# Substitutions in a nanobody against fungal cofilin

The surface this nanobody covers on fungal cofilin, an actin-binding protein, consists of a helical stretch, a neighbouring loop and the segment near the N-terminus. The helix offers hydrophobic side chains around a lysine, while the loop regions expose both side chains and backbone.

Target sequence: MASGVGINDQCLDIYQDLKLKHKYKYITFKLNDAFTEVVVDKAAETGTFDDFVGSLQATECRYAVFDFDYEKEGEGKRNKIVFISWIPGDSKLKARMVYASSLNNFAKAIEPQVQIQANDFDDIEFQAVLDKINRV

Starting nanobody: QVQLVESGGGLVQAGGSLRLSCAASGSISNIKFRGWYRQAPGKQRELVAAILFGVREGYADSVKGRFTISRDNAKNTVYLQMNSLKPGDTAVYYCNLELKRGPSAIEYWGQGTQVTVSS

Predicted structure:
């Protein structure tokens, strides 16, 4: 079942900068105004996970990738690229429908190590994300 | 060009039902979105029910369980079955169709049909 929403080439190019060059700490993506294509919203070279969460709006959907740093007992410091779909309940119905339907196609193009679907800020709390990471 | 014609509006007592229809004519391909919006006096137009990419239905919280969107592709028609109507459902109801054209979308609107729910 195809979503009909495309992916702007810049999204994949900028993601490769994060993944391979470590140029960015996180990148947010959004649908264009016509809801036909995923485009880059913001790319941050630095920031904590709390900075990223603080950039999200309770009324607006986004996709994001974050290079999540953590420590694993016995293994030292580690990182994983986390894909986040931010589809909050206070966002408009049309946006929630299109972001939800386009999620799997975009995530497949990103091929993330960890994927989180978040509908409110409790879903994207630091420990909740860490728990998800430790399950893999 | 696509034209949308709504029908089925009217006056109904609270608790009653209405079925709205939206017939589309013209060249229709690459349907992205079909929806019903409503606008009450002094309020912003709001999406109440929609079909995304022909298969995924969505409903506003205020109408879930009472309204059902459906389609008849042979007739290029979308329906809104409205049950258990409340005075707060009073509004002009608009049919909306979006077609995908590459990175763009083309949007069409009907003229609207009045629904009035008396207490």
């Amino acid at each position: 079942m195809a979503s009909g929403v495309g992916i702007n080439d810049q999204c994949l190019d900028i993601y490769q900068d994060l993944k391979l060059k470590h140029k960015y700490k996180y990148i947010t993506f959004k649908l264009n105004d016509a809801f036909t294509e995923v485009v880059v919203d913001k790319a941050a070279e630095t920031g904590t996970f709390d900075d990223f969460v603080g950039s999200l709006q309770a009324t607006e959907c986004r996709y994001a990738v974050f290079d999540f740093d953590y420590e694993k007992e016995g293994e030292g410091k580690r990182n994983k690229i986390v894909f986040i779909s931010w589809i909050p309940g206070d966002s408009k119905l049309k946006a929630r429908m299109v972001y939800a339907s386009s999620l799997n196609n975009f995530a497949k193009a990103i091929e993330p190590q960890v994927q989180i679907q978040a509908n409110d800020f409790d879903d994207i709390e630091f420990q909740a994300v860490l728990d998800k990471i430790n399950r893999v | 060009q696509v034209q949308l014609v709504e029908s089925g509006g009217g006056l109904v007592q609270a608790g009653g039902s209405l079925r709205l229809s939206c017939a589309a004519s013209g060249s229709i391909s690459n349907i992205k979105f079909r929806g019903w919006y409503r606008q009450a006096p002094g309020k912003q137009r709001e999406l109440v029910a929609a079909i995304l990419f022909g298969v995924r239905e969505g409903y506003a919280d205020s109408v879930k369980g009472r309204f059902t969107i459906s389609r008849d592709n042979a007739k290029n028609t979308v329906y809104l079955q409205m049950n258990s109507l409340k005075p707060g459902d009073t509004a002009v109801y608009y049919c909306n169709l979006e077609l995908k054209r590459g990175p763009s979308a083309i949007e069409y609107w009907g003229q609207g049909t009045q629904v009035t729910v008396s207490s």

All structures and binding changes here come from computational modelling of the interface, and none is measured. Numbering runs sequentially along each chain, without an antibody numbering scheme. Each candidate is built on and compared with the parent, meaning the best design so far.

## Candidate 1: F33L

Binder Phe33, in CDR1, packs against Lys94 of the target helix. With F33L introduced, predicted affinity falls, and the starting design remains the parent.

Leucine still touches Lys94, and binder Glu107 gains a salt bridge to that lysine, but this does not compensate. A broad aromatic ring probably covers the lysine's aliphatic stem better than a smaller, branched side chain.

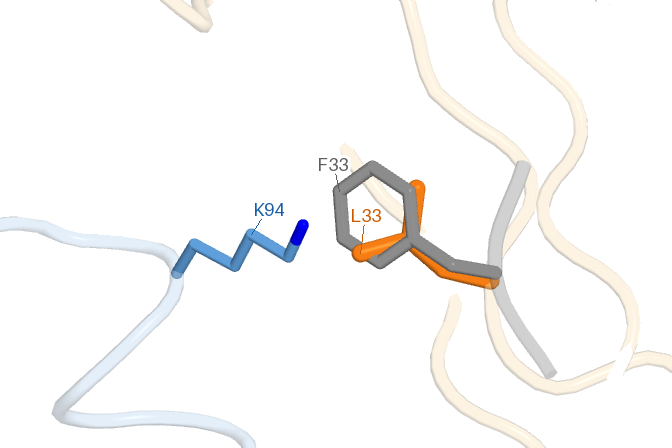
F33L beside target Lys94, with the old side chain in gray, the new one in orange and target residues in blue. Dashes in these pictures mark polar contacts in a single prediction; the text follows the consensus of the predictions, so the two can differ.

## Candidate 2: A50D

Binder Ala50, in CDR2, rests on target Met97. The A50D variant looks like a much worse binder than the parent in the model, and is dropped.

No reliable pose emerges, so the aspartate's contacts are unknown. A plausible explanation is the cost of burying a larger, charged group against a hydrophobic methionine.

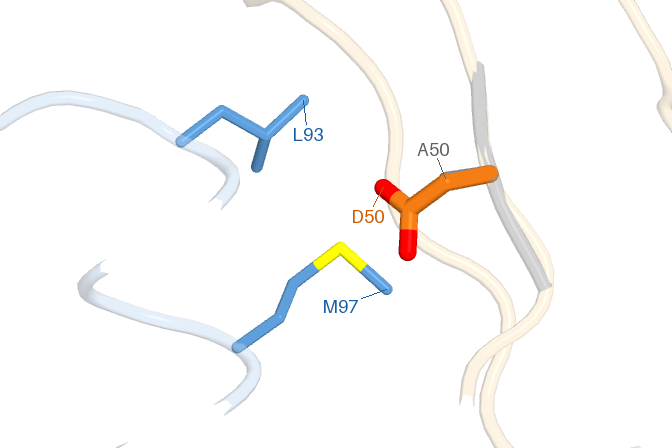
A50D laid onto the parent's pose, with target Leu93 and Met97.

## Candidate 3: K100M

Binder Lys100, in CDR3, hydrogen-bonds to the backbone of target Gly4 and packs against Gly4 and Thr36. Under K100M, computed affinity moves upward, and this candidate becomes the parent.

Methionine keeps the Thr36 contact and gives up Gly4, hydrogen bond included. That bond may not have repaid the cost of stripping water from a charged amine, a cost that a neutral chain of similar length avoids.

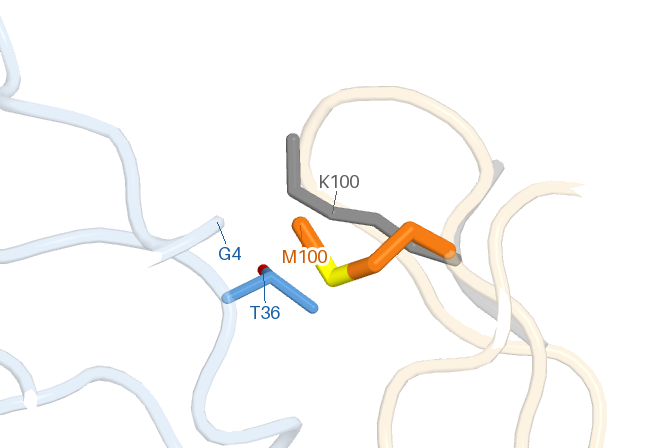
K100M with target Gly4 and Thr36.

## Candidate 4: G58A

Binder Gly58, in CDR2, only grazes target Leu93 and Met97. With G58A introduced, predicted affinity drops sharply, so glycine stays.

The added methyl group packs on Met97, which by itself does not explain the loss. The backbone may sit too close to the helix for a side chain to fit comfortably, or may need a conformation that favors glycine.

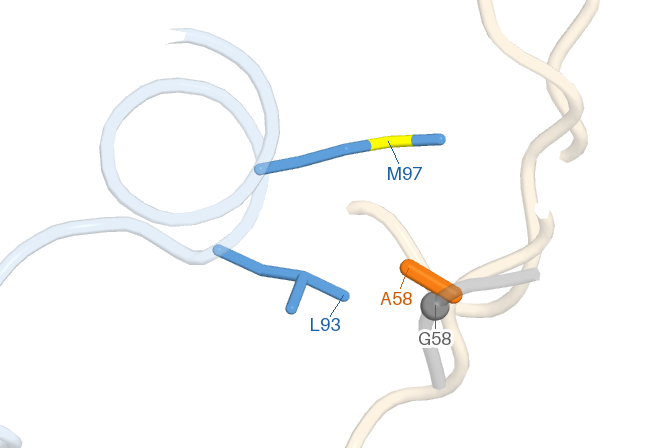
G58A with target Leu93 and Met97.

## Candidate 5: R56M

In the current parent, CDR2 residue Arg56 makes only glancing contact with target Met97. The R56M variant is predicted to be a better binder than the parent, and replaces it.

Met56 packs against Met97. Elsewhere, binder Lys32 gains a hydrogen bond to the backbone of target Phe35, while binder Pro103 loses its backbone hydrogen bond to target Asn32. A nonpolar chain probably suits this hydrophobic stretch of helix better than a charged one, though those other shifts may contribute.

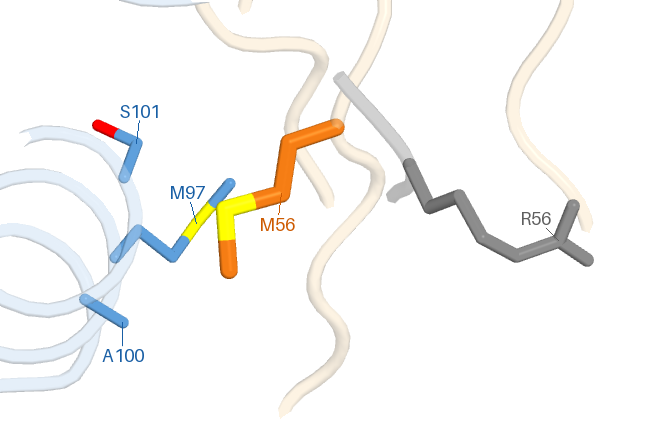
R56M with target Met97, Ala100 and Ser101.

## Candidate 6: E98G

Binder Glu98, in CDR3, forms a salt bridge with target Lys94. Under E98G, modelled affinity moves steeply downward, and the substitution is discarded.

The model cannot place this variant with confidence, so any structural reading is tentative. Glycine removes the lysine's charged partner and may also loosen the base of CDR3.

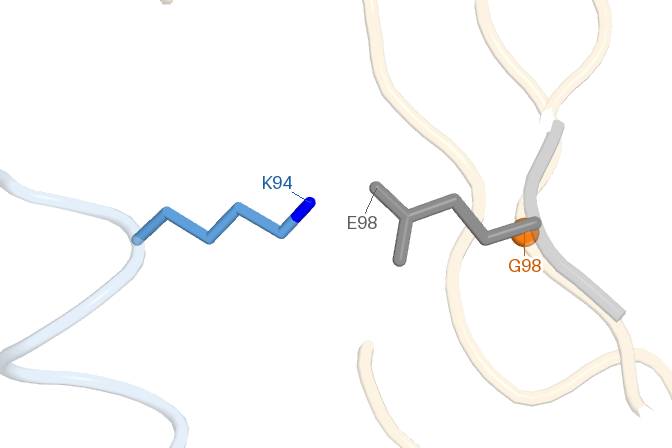
E98G laid onto the parent's pose, with target Lys94.

## Candidate 7: F53W

Binder Phe53, in CDR2, lies against Ser3, Gly4 and Val5 near the target's N-terminus. With F53W introduced, predicted affinity holds about steady, and the parent keeps phenylalanine.

Tryptophan covers Ser3 and Gly4 but loses Val5. Binder Lys32 also ceases to sit near the like-charged target Lys94. These changes may offset one another, or this end of the target may simply accept either ring.

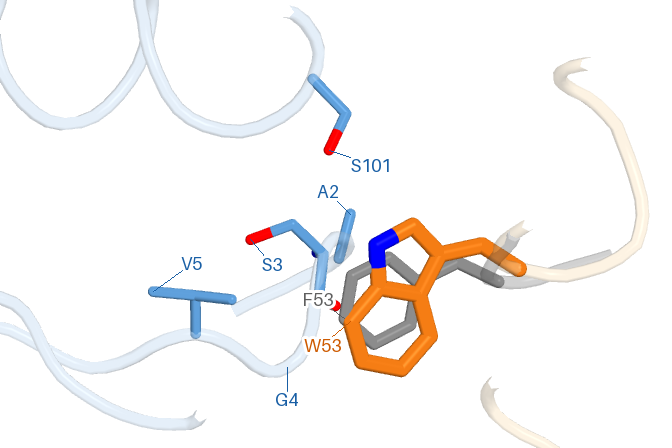
F53W with target Ala2, Ser3, Gly4, Val5 and Ser101.

## Candidate 8: K32F

Binder Lys32, in CDR1, hydrogen-bonds to the backbone of target Ala34 and Phe35, packs on Phe35, and lies close to the positive charge of target Lys94. The K32F variant looks like a better binder than the parent in the prediction, and is carried forward.

Phe32 packs against both Phe35 and Val98 of the target, linking loop and helix, and binder Pro103 regains its backbone hydrogen bond to Asn32. Hydrophobic packing and relief from charge repulsion probably outweigh the lysine's lost hydrogen bonds, although their shares cannot be separated.

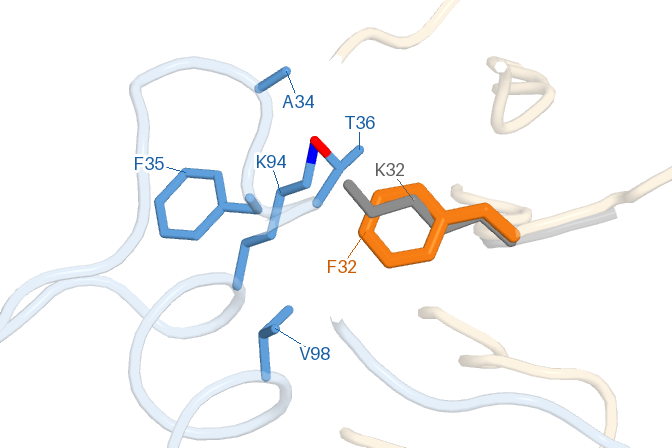
K32F with target Ala34, Phe35, Thr36, Lys94 and Val98.

## Candidate 9: G58S

Binder Gly58 still just brushes target Leu93 and Met97. Under G58S, expected affinity moves downward, and the parent is unchanged.

Serine packs against both residues, so added contact again brings no benefit. The loss is milder than with alanine, though on a different parent. Both results fit a position with little tolerance for a side chain.

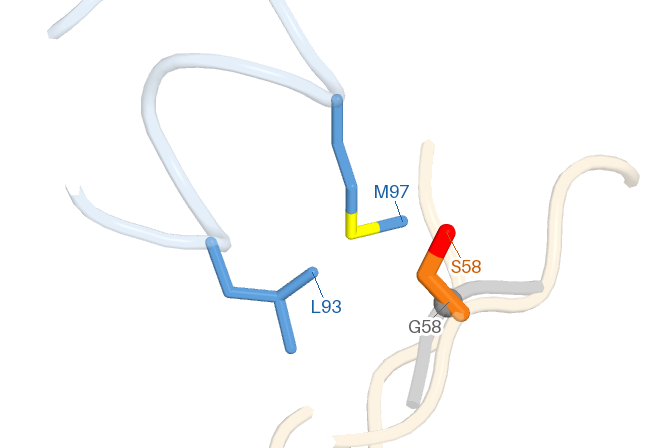
G58S with target Leu93 and Met97.

## Candidate 10: P103T

Binder Pro103, in CDR3, makes backbone hydrogen bonds to target Asn32 and Thr36. With P103T introduced, computed affinity is essentially unchanged, and proline is retained.

Threonine preserves those bonds and adds packing against target Glu37. Because the bonds come from the main chain, the identity of the side chain may matter little here.

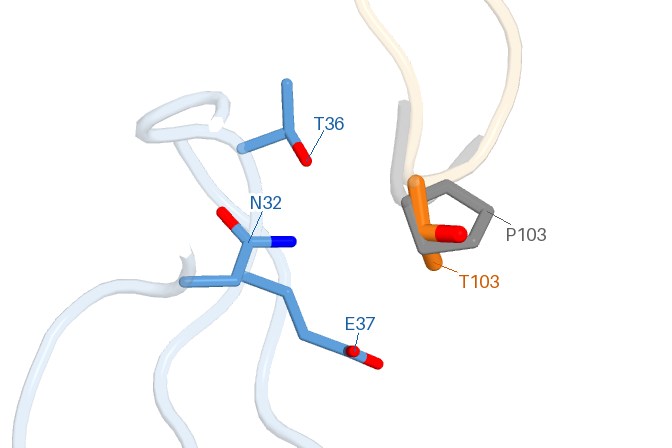
P103T with target Asn32, Thr36 and Glu37.

## Candidate 11: M56L

Binder Met56 packs on target Met97. The M56L variant is predicted to bind neither better nor worse than the parent, so methionine stays.

Leucine packs on target Ser101 instead, and binder Phe32 trades its contact with target Phe35 for Thr36. Together with R56M, this suggests that an uncharged, nonpolar side chain matters more at position 56 than the particular Met97 contact.

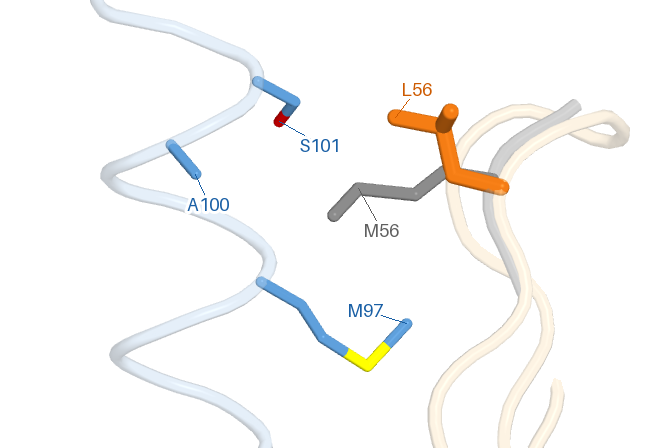
M56L with target Met97, Ala100 and Ser101.

## Candidate 12: G58M

This substitution puts a long, flexible chain at binder Gly58, which lies in faint contact with target Leu93 and Met97. Under G58M, predicted affinity moves far downward, and the candidate is set aside.

Methionine packs on both helix residues, while binder Phe32 loses its contact with target Phe35. Alanine, serine and methionine all fare worse than glycine, so the likely problem is having any side chain here, whether through crowding or backbone strain.

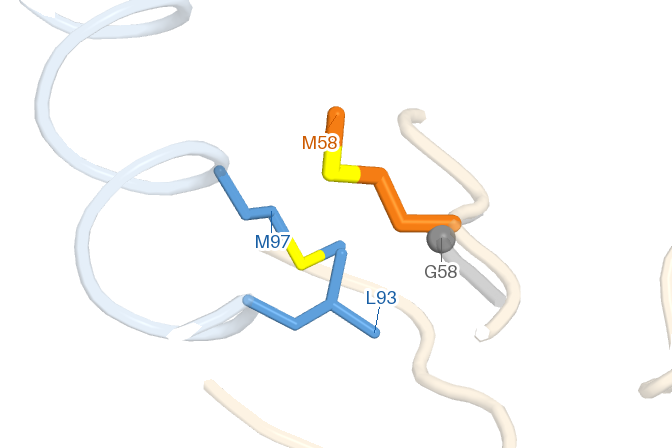
G58M with target Leu93 and Met97.

## Candidate 13: E98G

The salt bridge between binder Glu98 and target Lys94 persists in the parent, which has acquired Phe32 since this substitution was last tried. With E98G introduced, modelled affinity falls steeply, and glutamate is kept.

Gly98 has no stable contact with the target, the binder shifts its pose, and binder Phe32 comes away from target Phe35. The salt bridge probably helps set the nanobody's orientation, a role the added hydrophobic packing does not appear to replace.

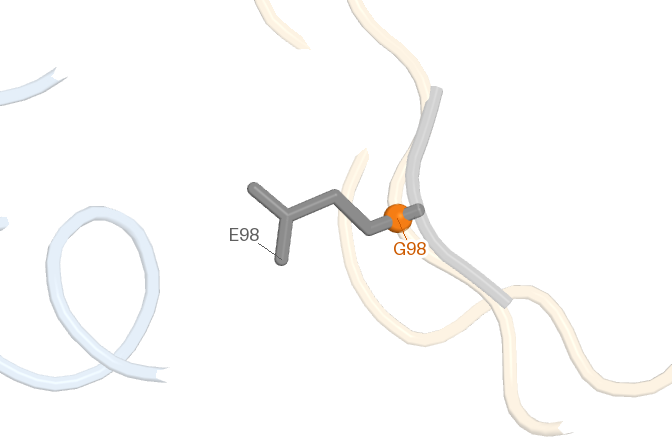
E98G with the parent laid onto the variant's pose, where no target residue is close enough to be drawn.

## Candidate 14: S104N

Binder Ser104, in CDR3, only skims target Ala34 and Thr36. The S104N variant looks about as good a binder as the parent in the model, and is not adopted.

Asparagine keeps just a light touch on Thr36. The position seems peripheral, so exchanging one small polar residue for another has little consequence.

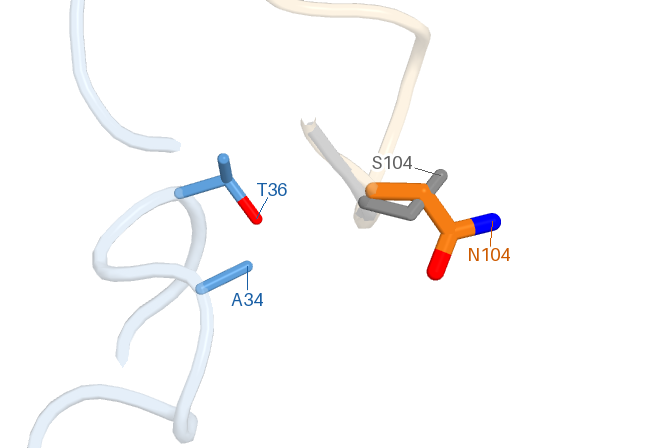
S104N with target Ala34 and Thr36.

## Candidate 15: F33V

Binder Phe33 continues to pack against target Lys94. Under F33V, predicted affinity moves sharply downward, and phenylalanine remains.

Valine hardly reaches the lysine. Leucine kept the contact and cost less on the starting design, which suggests that the penalty grows as the side chain shrinks and leaves Lys94 less covered.

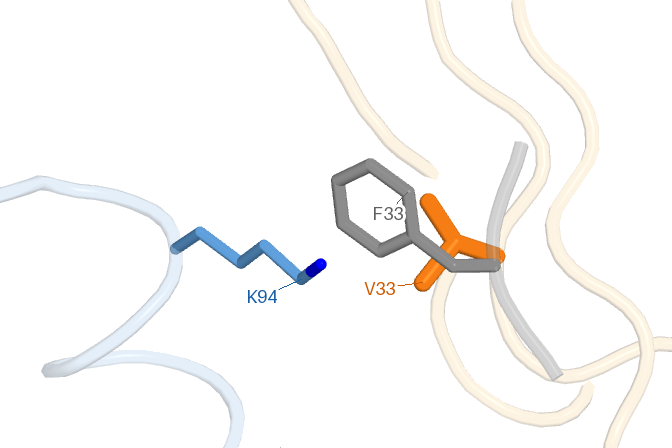
F33V with target Lys94.

## The final design

The best design overall is candidate 8, carrying K100M, R56M and K32F. It is predicted to bind far better than the starting nanobody, and its interface is modelled with confidence.

Final sequence: QVQLVESGGGLVQAGGSLRLSCAASGSISNIFFRGWYRQAPGKQRELVAAILFGVMEGYADSVKGRFTISRDNAKNTVYLQMNSLKPGDTAVYYCNLELMRGPSAIEYWGQGTQVTVSS

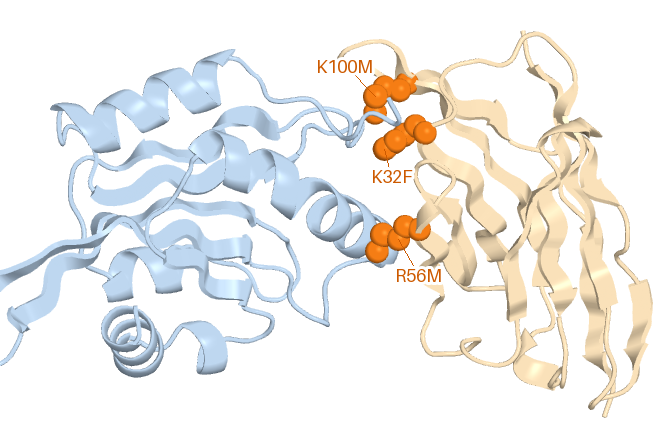
The whole final complex, with the target in pale blue, the binder in pale orange and the side chains that differ from the start as orange spheres.

## What this target wants from a binder

The predictions favor a largely nonpolar binding face with a well-placed negative charge. Target Lys94 appears central: it takes a salt bridge from binder Glu98 and packing from the large ring of Phe33. Around target Leu93, Met97 and Val98, the binder presents a small Ala50, a glycine at 58 and a nonpolar methionine or leucine at 56. Binder Leu47 and Leu52 also pack on this helix, but were not varied.

Toward the target's loop regions, the predictions favor phenylalanine at binder position 32, spanning Phe35 and the helix's Val98, and methionine at 100, against Thr36. Either phenylalanine or tryptophan serves at 53, against the N-terminal segment. Position 103 contributes through its backbone, and both it and 104 tolerate the alternatives tried.

The predictions argue against removing Glu98, shrinking Phe33, placing an acid at 50, adding a side chain at 58, or keeping the original positive charges at 32, 56 and 100.